The starting design is a nanobody against the PCI domain of eukaryotic translation initiation factor 3 subunit M from Dictyostelium discoideum. All structures and binding effects described here are computed, not measured.

Target: QRMLSHQFLVKYLQTFTKEDSQEAQEDAVRVCIESISLQELYQSDYLLDLPAVQYLEGSTVSANSLTYELMKIFATEQLDSFLQFQQKNPNFLSTIGLSNDDCLQKIRLLSLATLTSEQSKVPYSLISKMLQIDENEVEMWVINAMEGDLLDAKLDQLNRIVNVNSSTQ

Starting nanobody: EVQLVESGGGLVQPGGSLRLSCTASGMTSNILLMGWYRQAPGNQRELAATIVGGNSIVYADSVKGRFTISRDKNTVYLQMNSLKPEDTAVYYCHLLSTKFRRGKAFYWGQGTQVTVSS

A model of the two together, with the target as the first chain:
């Protein structure tokens, strides 16, 4: 239901040109926030091609330009970029109705997917450092990623290595 | 385009030392992690050592205490001491950028051969 609504909003925004994008600012902000809050939505780079969304980058309303920057982090970047954004803008997430914990969970899962791409064996200790979590939490994060179809892997608990078959980027 | 240039491999007797270096050029974003993987004949590529975020270091158990990784800006070094025949492998420099667009996040060097043999 929510994913279908999101897809219709994207189609609606596709009808806008650069010249009339100002009229769609509220909907462009909403689609960006949705792309972050929908936990099962991992690939959101299609938003970068929408003129109404691109318009937010140059907006004189700082909330709009920050929403764009945050969406771009989730579409194209990793945990470290999100943490830097939070350091610069410590209260911004709450102003747009996003949970810090939910966002942190999502960007960690996205970062795990990136880390496991193009690698067949990934040590727990590397995952721990990349996701900035305790090593004893690594198995939970890998299992969560597999349940969300981000990662197809097997856990080697004896050697503390994740054996990766495939990873979604 | 990002390019990784490796040096320092070679043939060494057991117990010897080698120092590998790798320099990244063409970076348009910051380096999230940079380090070394190795691949012995017939095996999959495995982590040897890497630096995450500038000062968090990960070593494979098989090299702890013998290898030391360090980084200066876009150059990473691997000091390999007390080398064993089991360390024989092609050593690949790799990095992950902090930022990418539709494309590769990981970059790999061509590899440098390390052979430990009497």
């Amino acid at each position: 239901q929510r994913m279908l609504s999101h897809q219709f909003l994207v189609k609606y925004l596709q009808t806008f040109t650069k010249e009339d994008s100002q009229e769609a600012q509220e909907d462009a902000v909403r689609v960006c926030i949705e792309s972050i809050s929908l936990q099962e939505l991992y690939q959101s780079d299609y938003l970068l091609d929408l003129p109404a969304v691109q318009y937010l980058e140059g907006s004189t309303v700082s909330a709009n330009s920050l929403t764009y920057e945050l969406m771009k982090i989730f579409a194209t970047e990793q945990l470290d970029s999100f943490l830097q954004f939070q350091q610069k803008n410590p209260n911004f997430l709450s102003t747009i109705g996003l949970s810090n914990d939910d966002c942190l969970q999502k960007i960690r899962l996205l970062s795990l997917a990136t880390l496991t791409s193009e690698q067949s064996k990934v040590p727990y200790s590397l995952i721990s450092k990349m996701l900035q979590i305790d090593e004893n939490e690594v198995e939970m994060w890998v299992i969560n990623a597999m349940e969300g179809d981000l990662l197809d892997a097997k856990l080697d608990q004896l050697n503390r290595i994740v054996n990766v078959n495939s990873s979604t980027q | 385009e990002v390019q990784l240039v490796e040096s320092g491999g070679g043939l060494v007797q057991p117990g010897g030392s080698l120092r590998l270096s790798c320099t990244a050029s063409g970076m348009t974003s910051n380096i999230l992690l940079m380090g070394w993987y190795r691949q012995a004949p017939g095996n999959q590529r495995e982590l040897a050592a890497t630096i995450v975020g500038g000062n968090s270091i990960v070593y494979a158990d098989s090299v702890k205490g013998r290898f030391t990784i360090s980084r200066d800006k876009n150059t990473v070094y691997l000091q390999m001491n007390s080398l064993k025949p089991e360390d024989t492998a092609v050593y690949y420099c790799h990095l992950l950028s902090t930022k990418f667009r539709r494309g590769k996040a990981f970059y790999w060097g061509q590899g440098t051969q390390v052979t430990v043999s009497s």

Residues are numbered sequentially, not by an antibody scheme. The binder's CDR3 lies across target T114 and L115 and forms salt bridges with D45, D49 and E77. In CDR2, V58 rests on the target helix bearing S125, L126 and K129, while framework Y37 hydrogen-bonds to target Q119.

What do S56I and L96K do, where binder S56 grazes target K129 and L96 rests on target T114? The variant is predicted to be very damaging, with no reliable pose. Burying lysine's charge may be costly, but neither edit is isolated.

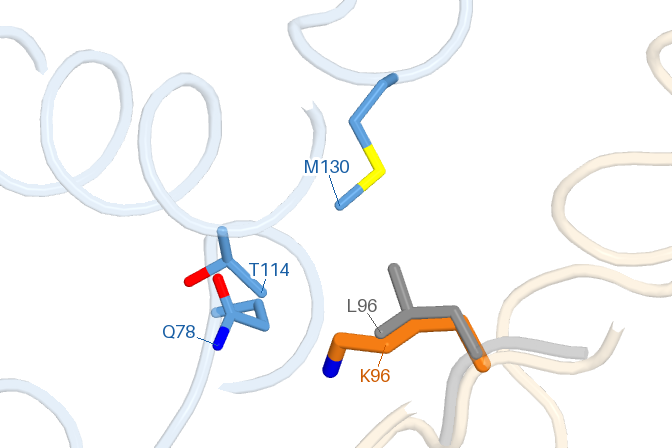
L96K is overlaid on the earlier pose near target Q78, T114 and M130, with the old side chain gray, the new orange and target residues blue. Each close-up shows one of several predicted models, with close polar atoms joined by dashes; the description keeps to bonds found in a majority of the models.

What about K104P, at a CDR3 position without steady target contact? This edit is predicted to be highly advantageous and enters the baseline. Proline nestles against target T76, E77 and T114, while binder G103 and W108 gain hydrogen bonds to target D45 and E118. The compact ring probably fits this patch and stiffens the loop.

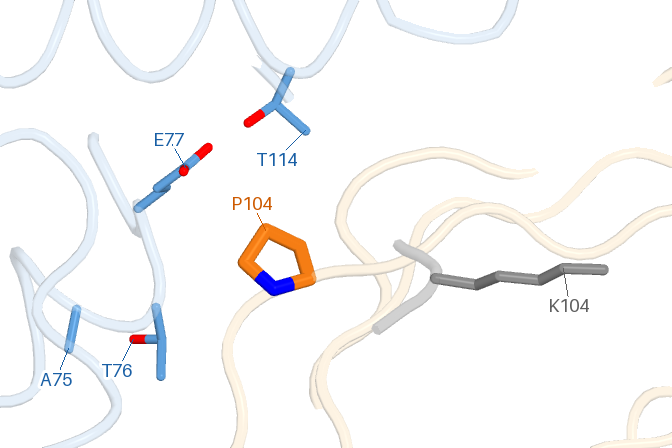
K104P appears in the new pose beside target T76, E77 and T114.

How does G103R fare, given that glycine's backbone bond to target D45? It is predicted to be strongly damaging, although arginine forms a salt bridge with D45 and reaches target Q43 and Q169. Binder L32 and T98 lose target M130 and T76, suggesting that a large side chain here unsettles packing elsewhere.

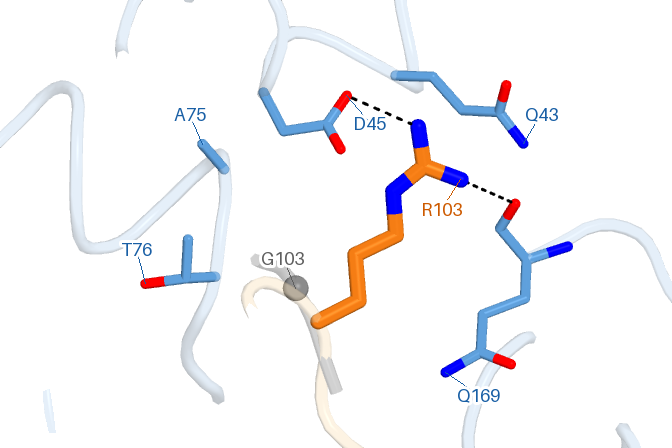
G103R is shown with target Q43, D45 and Q169.

What follows from L32R, T98S, R101S and R102L, whose original residues meet target M130, T76, L48 and D49 respectively? The prediction is severely damaging, and no dependable pose emerges. Adding charge to a nonpolar CDR1 contact or removing a CDR3 salt bridge could contribute.

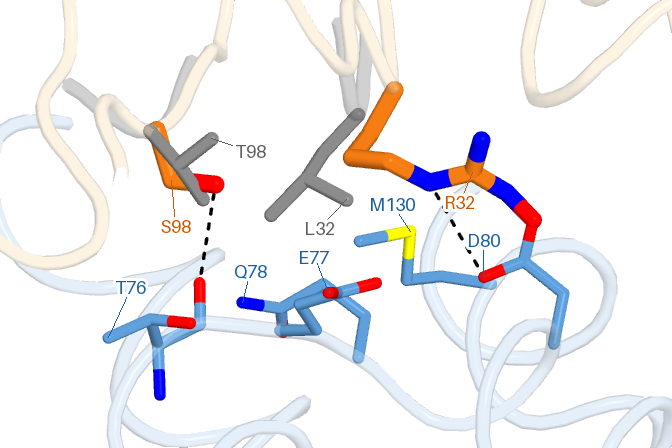
L32R and T98S are shown near target T76, Q78 and M130.

What happens with V58I, R101K, R102K and F106M? In the baseline, the valine touches target S125, L126 and K129, the arginines meet L48 and D49, and the phenylalanine covers L115 and E118. Together the edits are predicted to be very damaging. Isoleucine loses S125, both lysines merely skim the target, and methionine trades E118 for Q119. Similar chemistry apparently does not guarantee a similar fit.

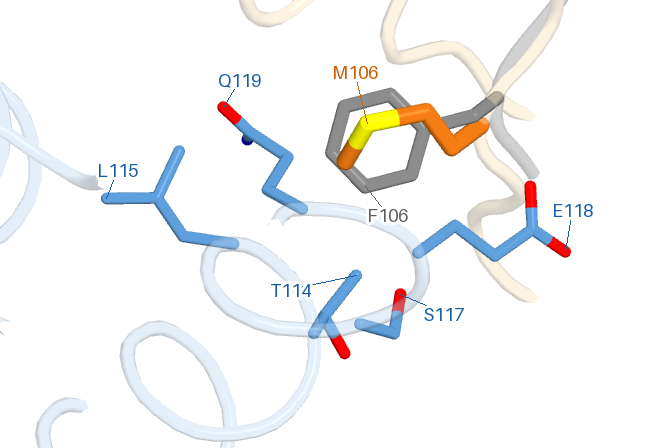
F106M is shown with target L115, E118 and Q119.

How about G53R, S56Y, V58L and R102N? Binder G53 has no steady partner, S56 and V58 lie against the target's K129 helix, and R102 pairs with target D49. This variant is predicted to be heavily damaging and cannot be placed reliably. Larger CDR2 side chains may crowd the helix, though the cause is unresolved.

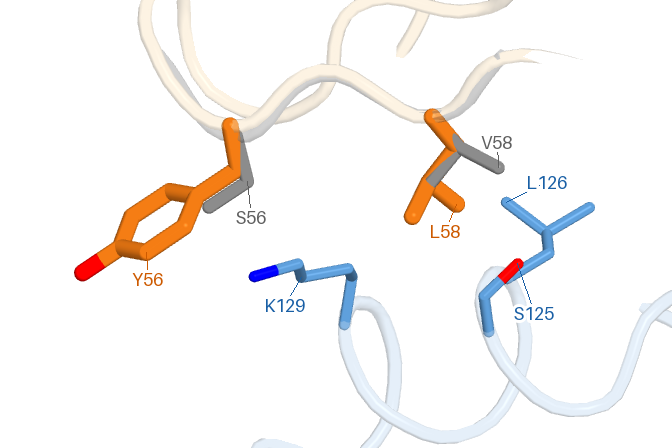
V58L and S56Y are overlaid on the earlier pose beside target S125, L126 and K129.

What do G54N and F106H bring, where the glycine has no lasting contact and the phenylalanine lies on target L115 and E118? The pair is predicted to be advantageous and joins the baseline. Histidine keeps that packing and adds hydrogen bonds to target S117 and the T114 backbone, while binder N54 stays unengaged. A polar ring plausibly suits this partly polar patch, but the edits share the credit.

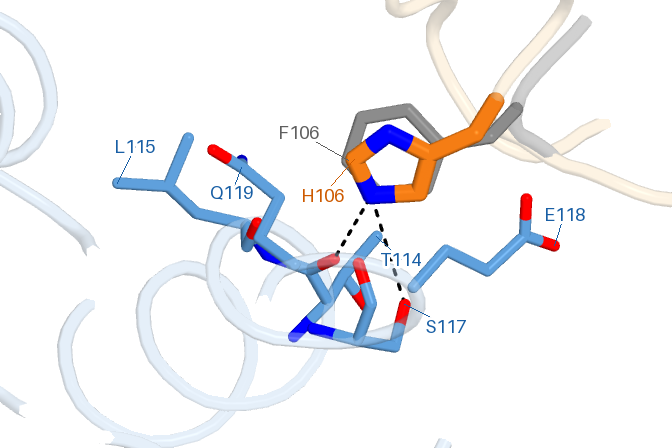
F106H is shown among target T114, L115, S117 and E118.

What comes of T50W and S56G, at CDR2 positions that just brush target L126 and K129? The predicted effect is very damaging. Tryptophan presses against target P123 and L126, but the pose shifts, and binder L33 and Y37 lose packing. The bulky ring may lever the surfaces apart.

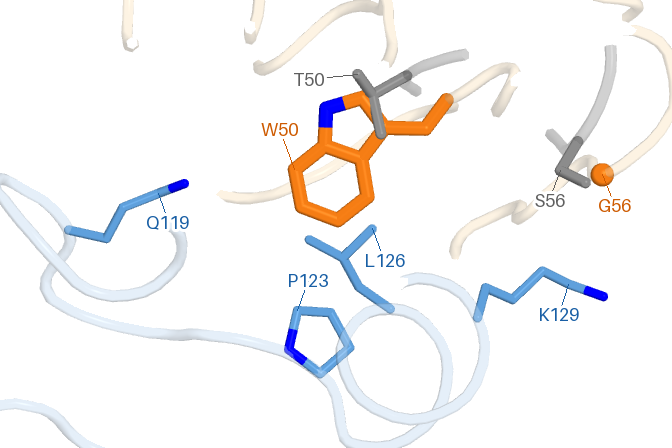
T50W and S56G are shown near target P123, L126 and K129.

What does V58T do to the valine's seat on target S125, L126 and K129? Alone, it is predicted to be severely damaging, leaving no trustworthy pose. Threonine nearly matches valine's shape but replaces a methyl with a hydroxyl, so this site probably needs a nonpolar surface.

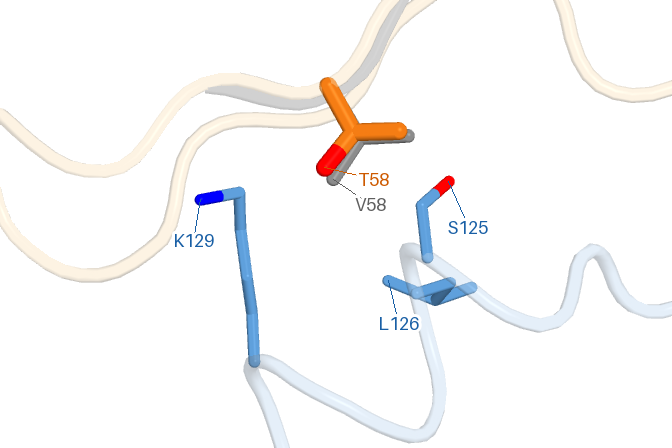
V58T is overlaid on the earlier pose against target S125, L126 and K129.

How does CDR3 respond to T98S, K99S, R101S and A105Q? In the baseline, T98 touches target Q78, K99 bonds with target T76, E77 and Q169, R101 pairs with target D49, and A105 grazes target T114. The combination is predicted to be advantageous and is carried forward. S98 settles on target T76, while the other new residues make little contact. Binder N30 gains target Q78, and G103 bonds to target D45 again. Smaller side chains may let the loop seat better, despite the lost salt bridges.

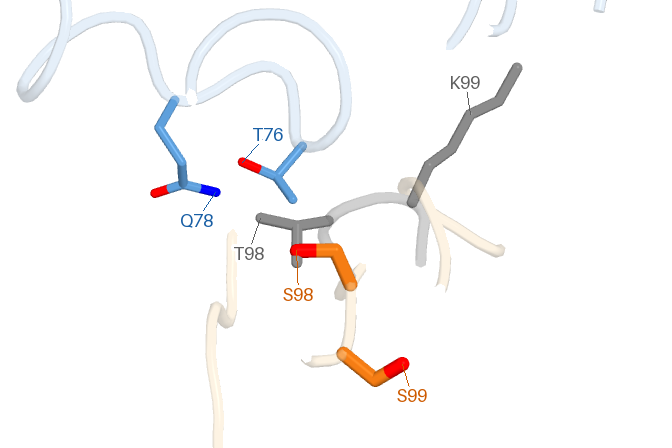
K99S and T98S appear in the new pose near target T76 and Q78.

And V52W, L96T, F100L and P104I? Binder V52 rests on target K129, L96 on T114, and P104 on T76, E77 and T114, while F100 skims target L48 and K72. The set is predicted to be very damaging, without a credible pose. Losing proline's rigidity is one plausible cause among several.

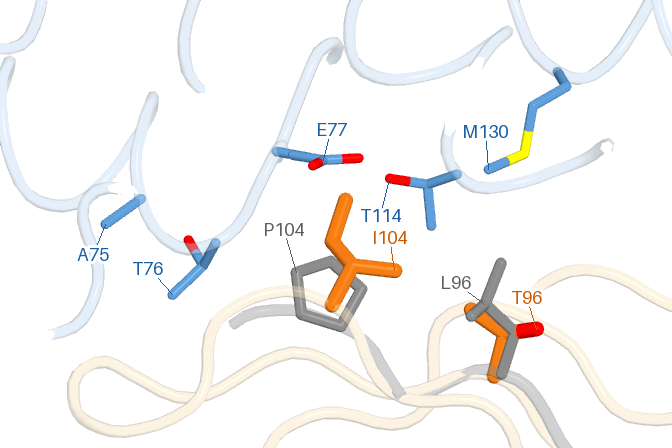
P104I and L96T are overlaid on the earlier pose near target T76, E77 and T114.

What is the effect of I57A, where the CDR2 isoleucine only brushes target K129? It is predicted to be damaging. Alanine brushes K129 too, and binder S56 even gains a hydrogen bond there, so the contacts do not explain the result.

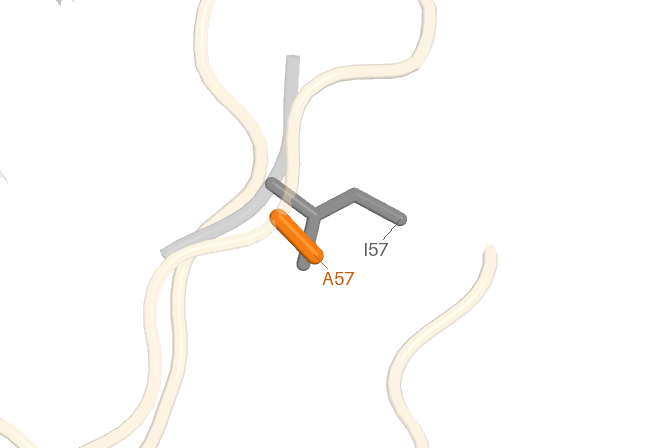
I57A is shown with no target residue near enough to draw.

What about R102K, now that the arginine only skims target D45, L48 and T76? The edit is predicted to be tolerated, with essentially no change, and the baseline keeps arginine. Lysine also skims D45 and L48, suggesting that either positive side chain serves at this loose contact.

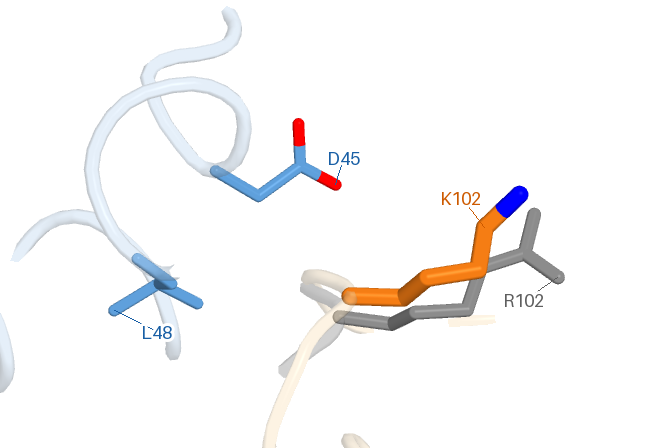
R102K is shown near target D45 and L48.

Where do L32R, I57T, S97A and R102L lead? Binder L32 lies on target M130, I57 and R102 make glancing contacts, and S97 has no steady partner. A strongly damaging result is predicted. R32 forms salt bridges with target E77 and D80, but binder N30, S98 and G103 lose their contacts, and the other new residues add little. Arginine may pull the loops out of position, though it is not tested alone.

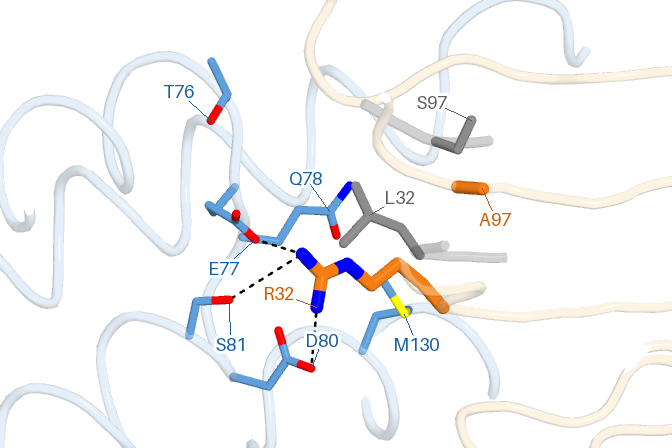
L32R and S97A are shown with target E77, D80 and M130.

What changes with S98K and S99R, where the first serine rests on target T76 and the second grazes it? The pair is predicted to be very damaging. R99 gains a salt bridge to target E77 but approaches the like-charged target K72, and binder K98 makes only slight contact. Binder N30, L33 and G103 lose contacts, so long, charged side chains probably disturb the loop's seating.

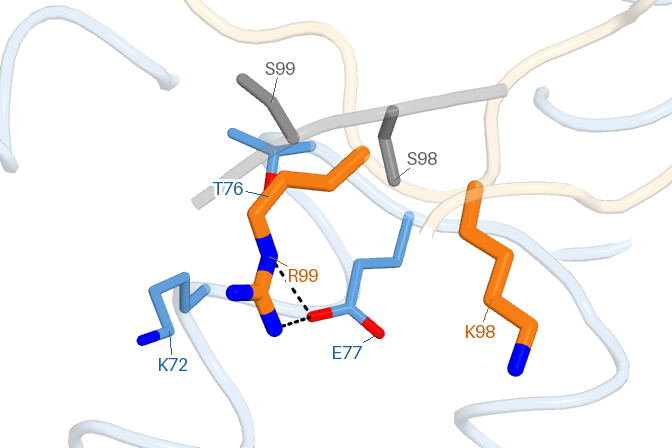
S98K and S99R appear in the new pose beside target K72, T76 and E77.

The best design carries G54N, T98S, K99S, R101S, P104 from the K104P edit, A105Q and F106H. It has a confidently modelled interface and is predicted to bind far better than the start.

Final nanobody: EVQLVESGGGLVQPGGSLRLSCTASGMTSNILLMGWYRQAPGNQRELAATIVGNNSIVYADSVKGRFTISRDKNTVYLQMNSLKPEDTAVYYCHLLSSSFSRGPQHYWGQGTQVTVSS

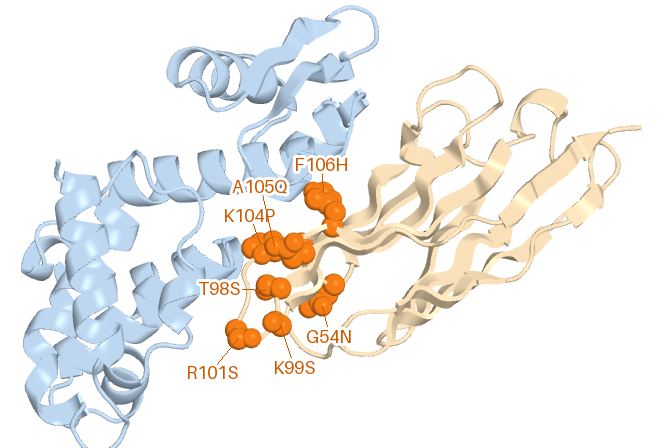
The final complex shows the target in pale blue, the binder in pale orange and the changed side chains as orange spheres.

What does this target want from a binder? The predictions favor a close-fitting CDR3: glycine at 103 by target D45, proline at 104 against target T76, E77 and T114, and, on evidence from combined edits, small residues at 98 and 99 and a hydrogen-bonding ring at 106. They also favor nonpolar valine at 58 against the target helix, with binder L32, L33, L47, V52 and L96 supplying further packing, and Y37 and W108 bonding to target Q119 and E118. They disfavor a hydroxyl at 58, trimming I57 to alanine and, less certainly, added bulk in CDR2. New salt bridges to this acidic surface bring no predicted benefit when they cost the surrounding fit.